The target is a DUF4878 domain-containing protein from Gammaproteobacteria.

Target sequence: MKKIGFILLCVILTACSGKPSERLIKQLVSDAILSDGGAETYRITAFEKTNGLAKNEQTYIADVRYELTFKQSFEALSEQMIDTPSDSPFETIGSGFKLMTMRMQYGDFKAGDSITKEDRVQLIKTEQGWRLDDYQ

Starting nanobody, numbered sequentially along the chain: EVQLVESGGGLVQPGGSLRLSCAASGRTRSILSVGWFRQAPGQEREFVALILLSDGRTDYSDSAKGRFTISRDNAKNTVYLQMNSLKPEDTGVYFCAALLRYKLGTAYWGQGTQVTVSS

A model of the two together, with the target as the first chain:
């Protein structure tokens, strides 16, 4: 009885703590990395929080290191995007911009290649819990 | 959401120089790359220069190489395009665009700044 109540209180206290858990940081950052077509290009094969700083009660800064393993080559991805019909000049230029950016960021990758990335993320505490904060 | 505002355009004589600015506001921490594009009247928008904000690596179109330099000031959330040895064929509206680290499917565009190279 008391142990069950303590476990529930610890879960509540952890959710109300002054900092996000490493598990939550991994979840939020991984979901962001894999969103918007990322999961079709790569998977995350390692993830680690390497440092953290509570800036204040509502703001947390985390340093993360993760490994991306590519599911397809840059050439295959480029052909897929070029072969997809576009009825807008902005979408065509946007796809080219994306491909140039990916090649600069990741190189001429092949399926099965891995790269290590390091990132600094900021989290903000909201009424619905901790979230990634893209401002400043 | 990211908002981009270009400035620094104007009228310049051939051989002259201009420095364009792309000031970013909003969710600027997630900006992965910034590019400059231009559009001459009756032409399609074309790539000019790109900078990757994580490490400062750059890329240029053939027409820009050797004459234009893209750079950044992270403290001001601003990317610059230094344009030297300007030619009449450089005339057009110059746009900056941004890609966000976690939202690569959507490019954010400024409204453009006019560059006119004419005697």
């Amino acid at each position: 009885m008391k142990k069950i109540g303590f476990i529930l209180l610890c879960v509540i206290l952890t959710a109300c703590s002054g900092k996000p858990s490493e598990r939550l940081i991994k979840q939020l950052v991984s979901d962001a990395i894999l969103s918007d077509g990322g999961a079709e290009t790569y998977r995350i094969t390692a993830f680690e929080k390497t440092n953290g700083l509570a800036k204040n009660e509502q703001t947390y800064i985390a340093d993360v290191r993760y490994e991306l393993t590519f599911k397809q080559s840059f050439e295959a991805l480029s052909e897929q995007m070029i072969d997809t019909p576009s009825d807008s000049p902005f979408e065509t230029i946007g796809s080219g911009f994306k491909l140039m950016t990916m090649r600069m960021q990741y190189g001429d990758f092949k399926a099965g290649d891995s790269i290590t990335k390091e990132d600094r993320v900021q989290l903000i505490k909201t009424e619905q819990g901790w979230r990634l904060d893209d401002y400043q | 959401e990211v908002q981009l505002v270009e400035s620094g355009g104007g009228l310049v004589q051939p051989g002259g120089s201009l420095r364009l600015s792309c000031a970013a506001s909003g969710r600027t921490r997630s900006i992965l790359s910034v590019g400059w594009f231009r559009q001459a009247p009756g032409q399609e928008r074309e790539f000019v220069a790109l900078i990757l904000l994580s490490d400062g690596r750059t890329d240029y179109s053939d027409s820009a190489k050797g004459r234009f330099t893209i750079s950044r000031d992270n403290a001001k959330n601003t990317v610059y395009l230094q344009m030297n040895s300007l030619k009449p064929e450089d005339t057009g509206v110059y746009f900056c665009a941004a890609l966000l680290r976690y939202k690569l499917g959507t490019a954010y565009w400024g409204q453009g700044t006019q560059v006119t190279v004419s005697s």

All structures and binding changes here are computed predictions rather than measurements.

The first design, L32Y with V34M, is predicted to be a poorer binder. In CDR1, tyrosine lies against target T101 and Q105 as leucine did, while position 34 only grazes target F97. Binder R29 loses a hydrogen bond to the backbone of target Q136, so the added bulk may disturb the loop. The starting nanobody remains the working design.

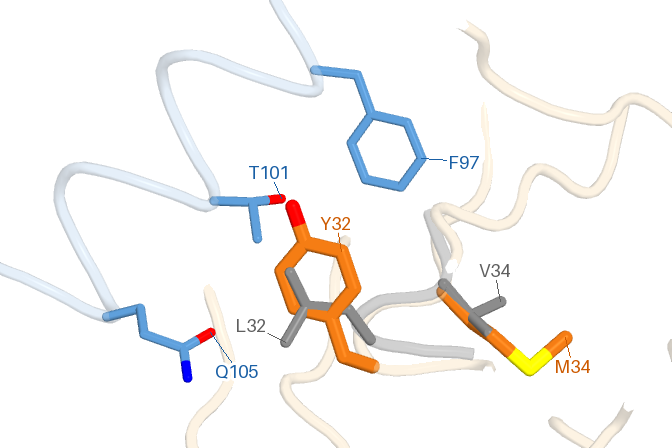
L32Y and V34M near target F97, T101 and Q105, with old side chains gray, new ones orange and target residues blue. Here and below, any dashes link polar atoms that lie close in one sampled model; the text follows the consensus of the predictions, so the two can differ.

On the next prediction, R57K with L100I would strengthen binding. In CDR2, lysine gives up arginine's packing and hydrogen bond at target M104. Position 100 in CDR3 stays out of steady contact, but neighboring R101 gains a hydrogen bond to the backbone of target R120. With several other contacts lost, the gain has no clear explanation. Both substitutions enter the working design.

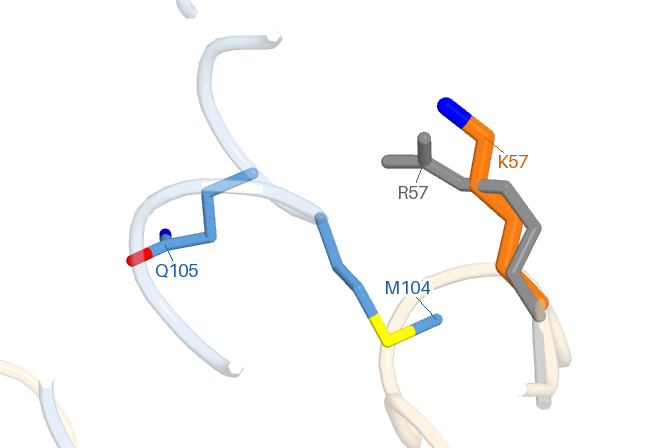
R57K near target M104 and Q105.

When I100R and R101K are introduced, predicted binding holds steady. R100 hydrogen-bonds to the backbone of target Y135 and Q136, while K101 trades the bond to target R120 for a salt bridge with target D119. Such polar contacts may barely repay the cost of displacing water. Neither substitution is kept.

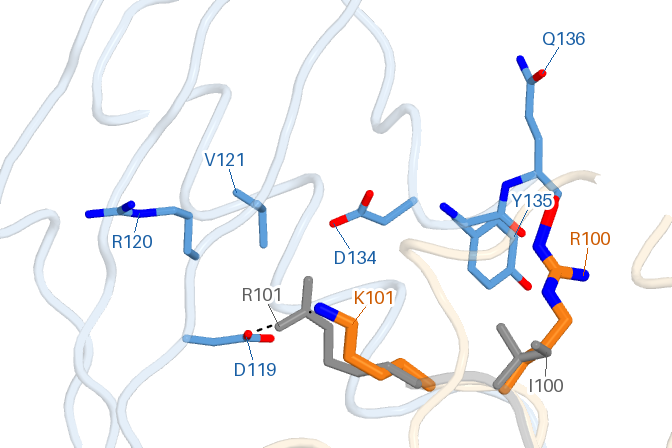
I100R and R101K near target D119, R120, Y135 and Q136.

The pair V34M and L99E seems to hurt modelled binding severely. M34 again scarcely reaches the target. In CDR3, E99 forms a salt bridge with target K98 but stops packing against target T101, and the loop loses hydrogen bonds to target S35 and D36. A long, charged side chain may fit poorly here despite finding a partner. The pair is discarded.

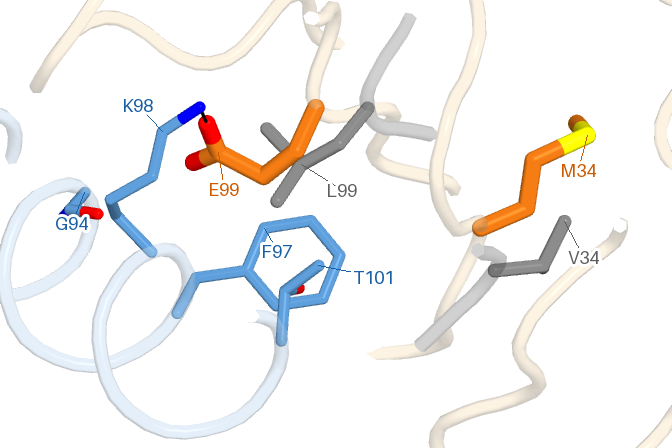
L99E and V34M near target F97, K98 and T101.

With K103G and T106N, the computed complex is likely tighter. Where lysine only brushed target D36, G103 makes backbone hydrogen bonds with target A32 and I33, perhaps because glycine lets CDR3 turn more closely. N106 adds a hydrogen bond to target K98 where threonine had no lasting contact, and CDR1 gains contacts too. Either substitution could be responsible, and both are carried forward.

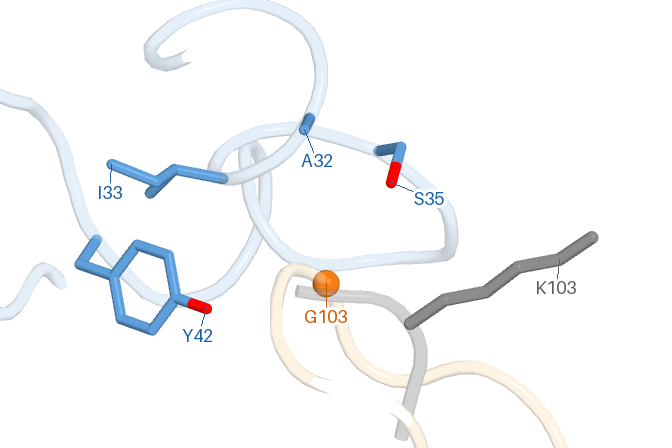
K103G near target A32, I33, S35 and Y42, with the old binder laid onto the new pose.

The design bearing L52F and L99I behaves as a weaker binder in the prediction. F52 in CDR2 adds target T101 to leucine's contacts with target M104 and Q105, while I99 keeps the same partners. Binder R29, however, loses hydrogen bonds to target Q122 and Q136, suggesting that the new shapes shift the fit. The working design is unchanged.

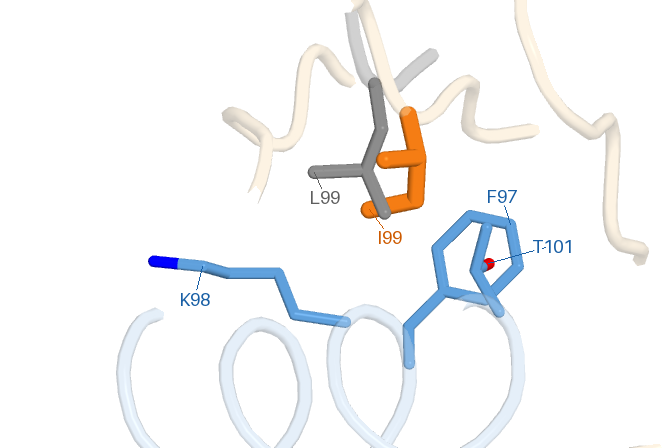
L99I near target F97, K98 and T101.

By computation, S30M with T58S would leave binding about the same. M30 in CDR1 rests on target D134, which serine hardly touched, and position 58 in CDR2 remains at the fringe of target M104. Binder R29 lets go of target Q136, possibly cancelling the added packing. Neither is adopted.

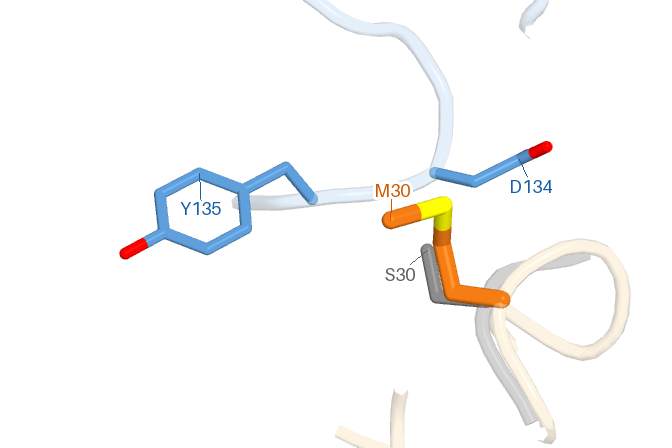
S30M near target D134 and Y135.

When L32G and L99N are introduced, predicted binding improves. G32 gives up leucine's contacts with target T101 and Q105. N99 still lies against target F97 and K98 and now hydrogen-bonds to target T101, whose hydroxyl plausibly suits a small polar partner. Binder R29 switches to a salt bridge and hydrogen bond with target D133, perhaps helped by a more flexible CDR1. Both substitutions join the working design.

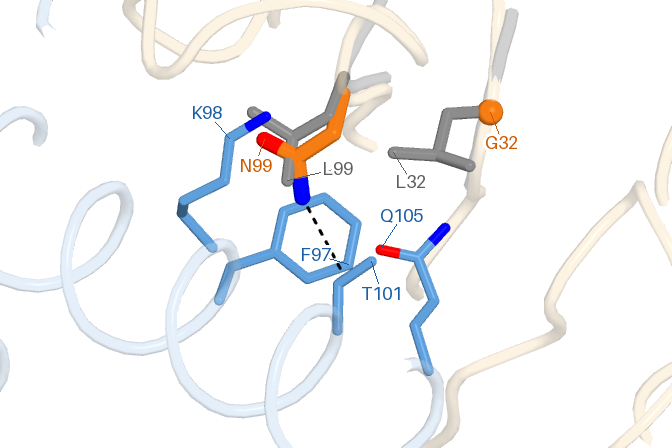
L99N and L32G near target F97, K98, T101 and Q105.

Together, G26V and N99D appear to harm modelled binding. V26 in CDR1 loses glycine's backbone hydrogen bond with target Q136, and the loop rearranges: R27 and T28 release target D134 as other contacts form. D99 retains asparagine's contacts and adds a salt bridge with target K98, which makes valine the likelier cause. Both are dropped.

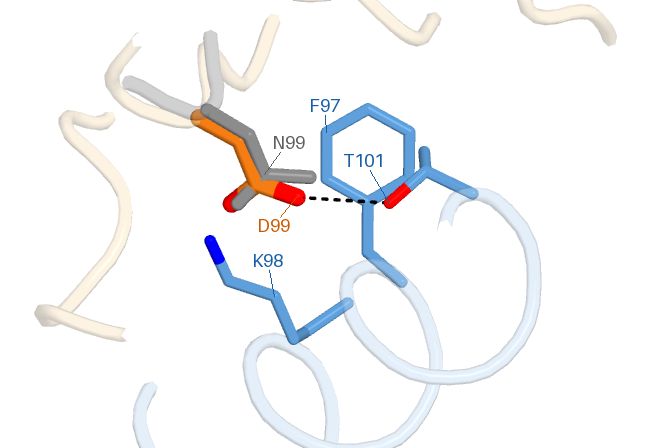
N99D near target F97, K98 and T101.

The complex with S33Q and A97F is expected to be looser. The binder's new phenylalanine in CDR3 reaches target G94 as well as alanine's partner, target F97. Meanwhile, target T101 loses its hydrogen bonds to both binder position 33 and binder N99, suggesting that the larger side chains crowd this polar spot. The working design stands.

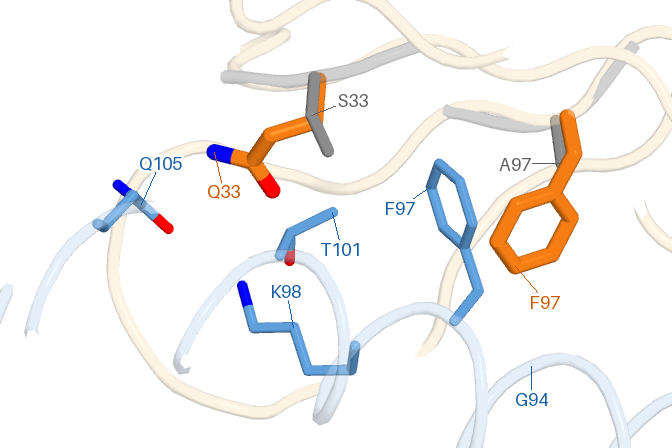
S33Q and A97F near target G94, F97 and T101.

The design with N99L and G103K is modelled as a poorer binder. Both substitutions restore starting residues. L99 packs against target T101 but cannot hydrogen-bond through its side chain, and K103 leans on target D36 while losing the backbone bond that G103 now makes to target K98. Either loss may matter, and neither reversal is kept.

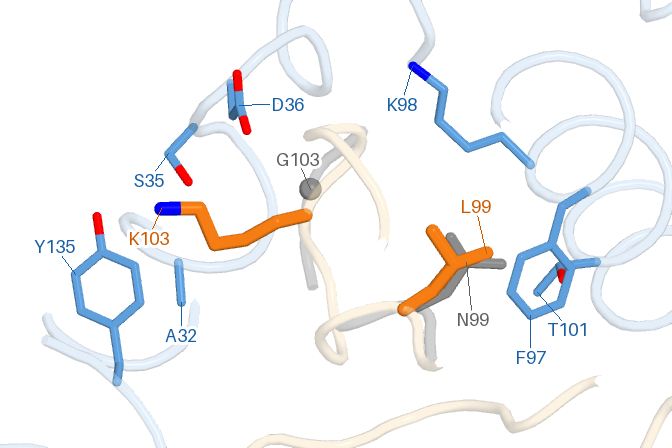
N99L and G103K near target D36, F97, K98 and T101.

As predicted, S30L with G103D would make binding much weaker. L30 contacts target D134 just as serine does in the working design. D103 preserves the backbone bond to target K98 but brings its negative charge close to target D36. Repulsion between the two carboxylates is a likely cause, and the pair is set aside.

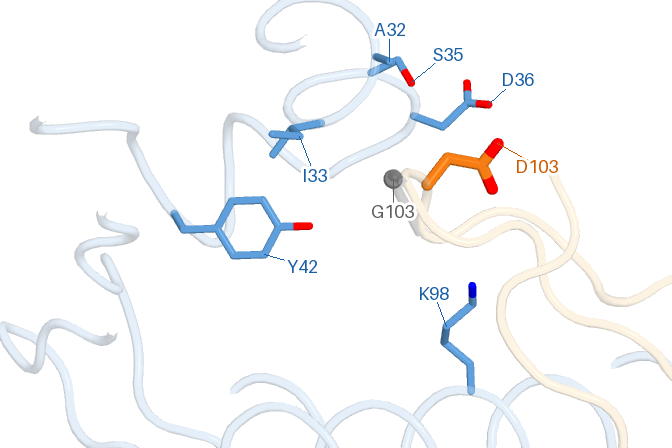
G103D near target S35, D36 and K98.

When I100W and A107Y are introduced, computed binding declines. W100 keeps the backbone hydrogen bond to target K98, while Y107 exchanges alanine's contact with target F97 for one with target G94. Binder Y102 and L104 both lose some packing, so the large rings may displace CDR3. Neither is retained.

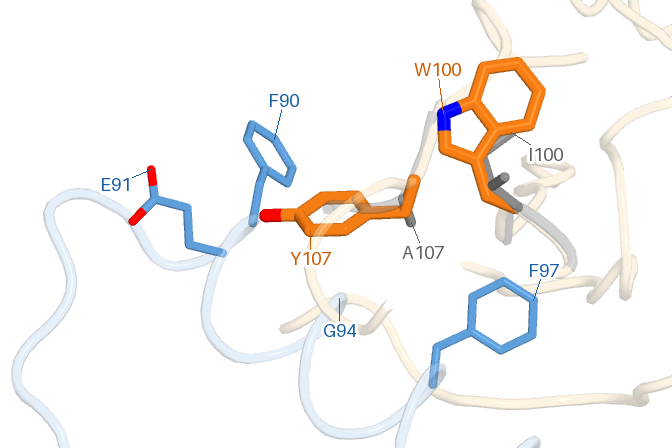
A107Y and I100W with target F90, E91, G94 and F97.

The pair S30G and N99D seems to matter little for predicted binding. G30 loses most of serine's contact with target D134, and D99 trades the hydrogen bond to target T101 for a salt bridge with target K98. Aspartate, close to asparagine in size, thus appears tolerable, which supports suspecting G26V earlier. The working design stays as it is.

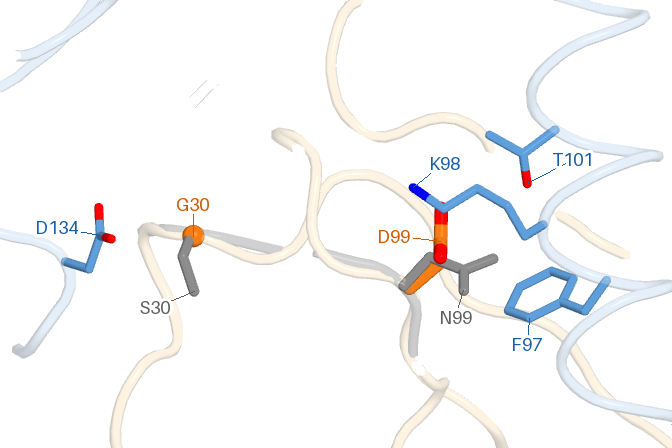
N99D and S30G near target K98, T101 and D134.

With L50W and A98E, the complex is predicted to be far looser. In the working design, L50 of CDR2 nestles among target F97, M100 and M104, while binder A98 only skims target F97. The variant cannot be placed reliably, so its contacts are unknown. Tryptophan might overfill the patch, or glutamate might unsettle the base of CDR3. Both are discarded.

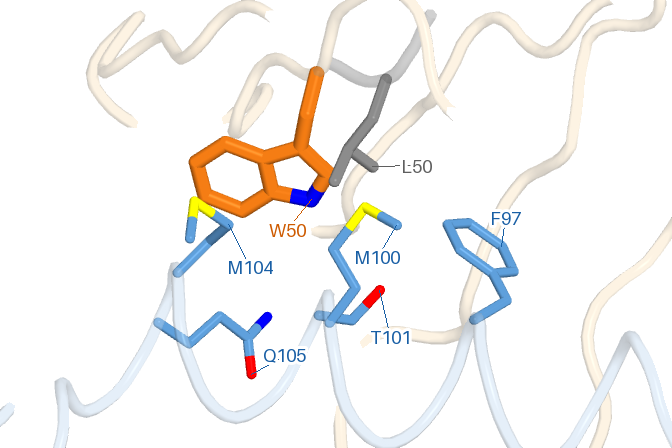
L50W with target F97, M100 and M104.

The design carrying L52S and N99W behaves as a much weaker binder in the model. Serine surrenders most of leucine's packing against target M104 and Q105. W99 touches target F97 and T101, but the hydrogen bonds from binder positions 99 and 33 to that threonine disappear. Lost hydrophobic contact and crowding may both contribute, and neither substitution is kept.

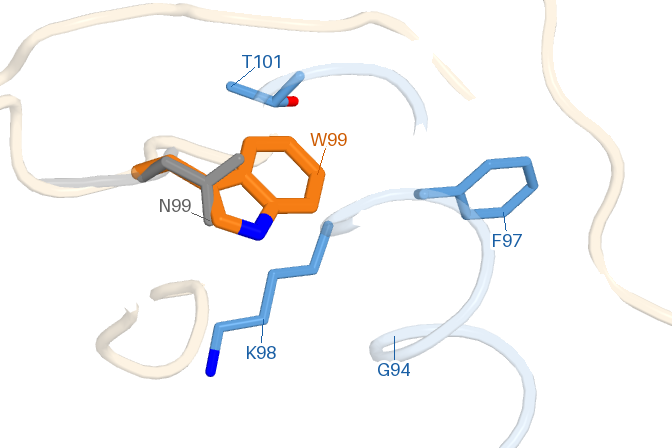
N99W near target G94, F97, K98 and T101.

The best design overall carries L32G, R57K, L99N, L100I, K103G and T106N, and is predicted to bind far better than the starting nanobody, with a confidently modelled interface.

Final sequence: EVQLVESGGGLVQPGGSLRLSCAASGRTRSIGSVGWFRQAPGQEREFVALILLSDGKTDYSDSAKGRFTISRDNAKNTVYLQMNSLKPEDTGVYFCAANIRYGLGNAYWGQGTQVTVSS

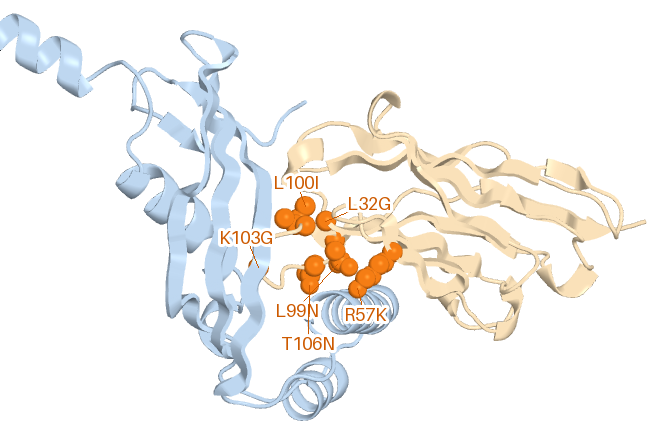
The whole final complex, with the target pale blue, the binder pale orange and side chains that differ from the start as orange spheres.

The predictions favor a binder that covers the target's hydrophobic helical surface, from F90 to M104, using framework F37, R45, F47 and W109, leucines at 50 and 52, and small residues at 97 and 107. Beside this patch, they favor short polar side chains at binder 33 and 99 that can hydrogen-bond to target T101. In CDR3, aromatic Y102 and aliphatic L104 supply packing on either side of a preferred glycine at 103. In CDR1, R27 and R29 pair with the acidic target residues D134 and D133, with glycines at 26 and 32, while position 30 appears tolerant.

Because the substitutions come in pairs, each individual preference is an inference. Within that limit, the predictions disfavor bulky residues at binder 32, 33, 50, 97, 99 and 107, glutamate at 99, and a negative charge at 103 beside target D36.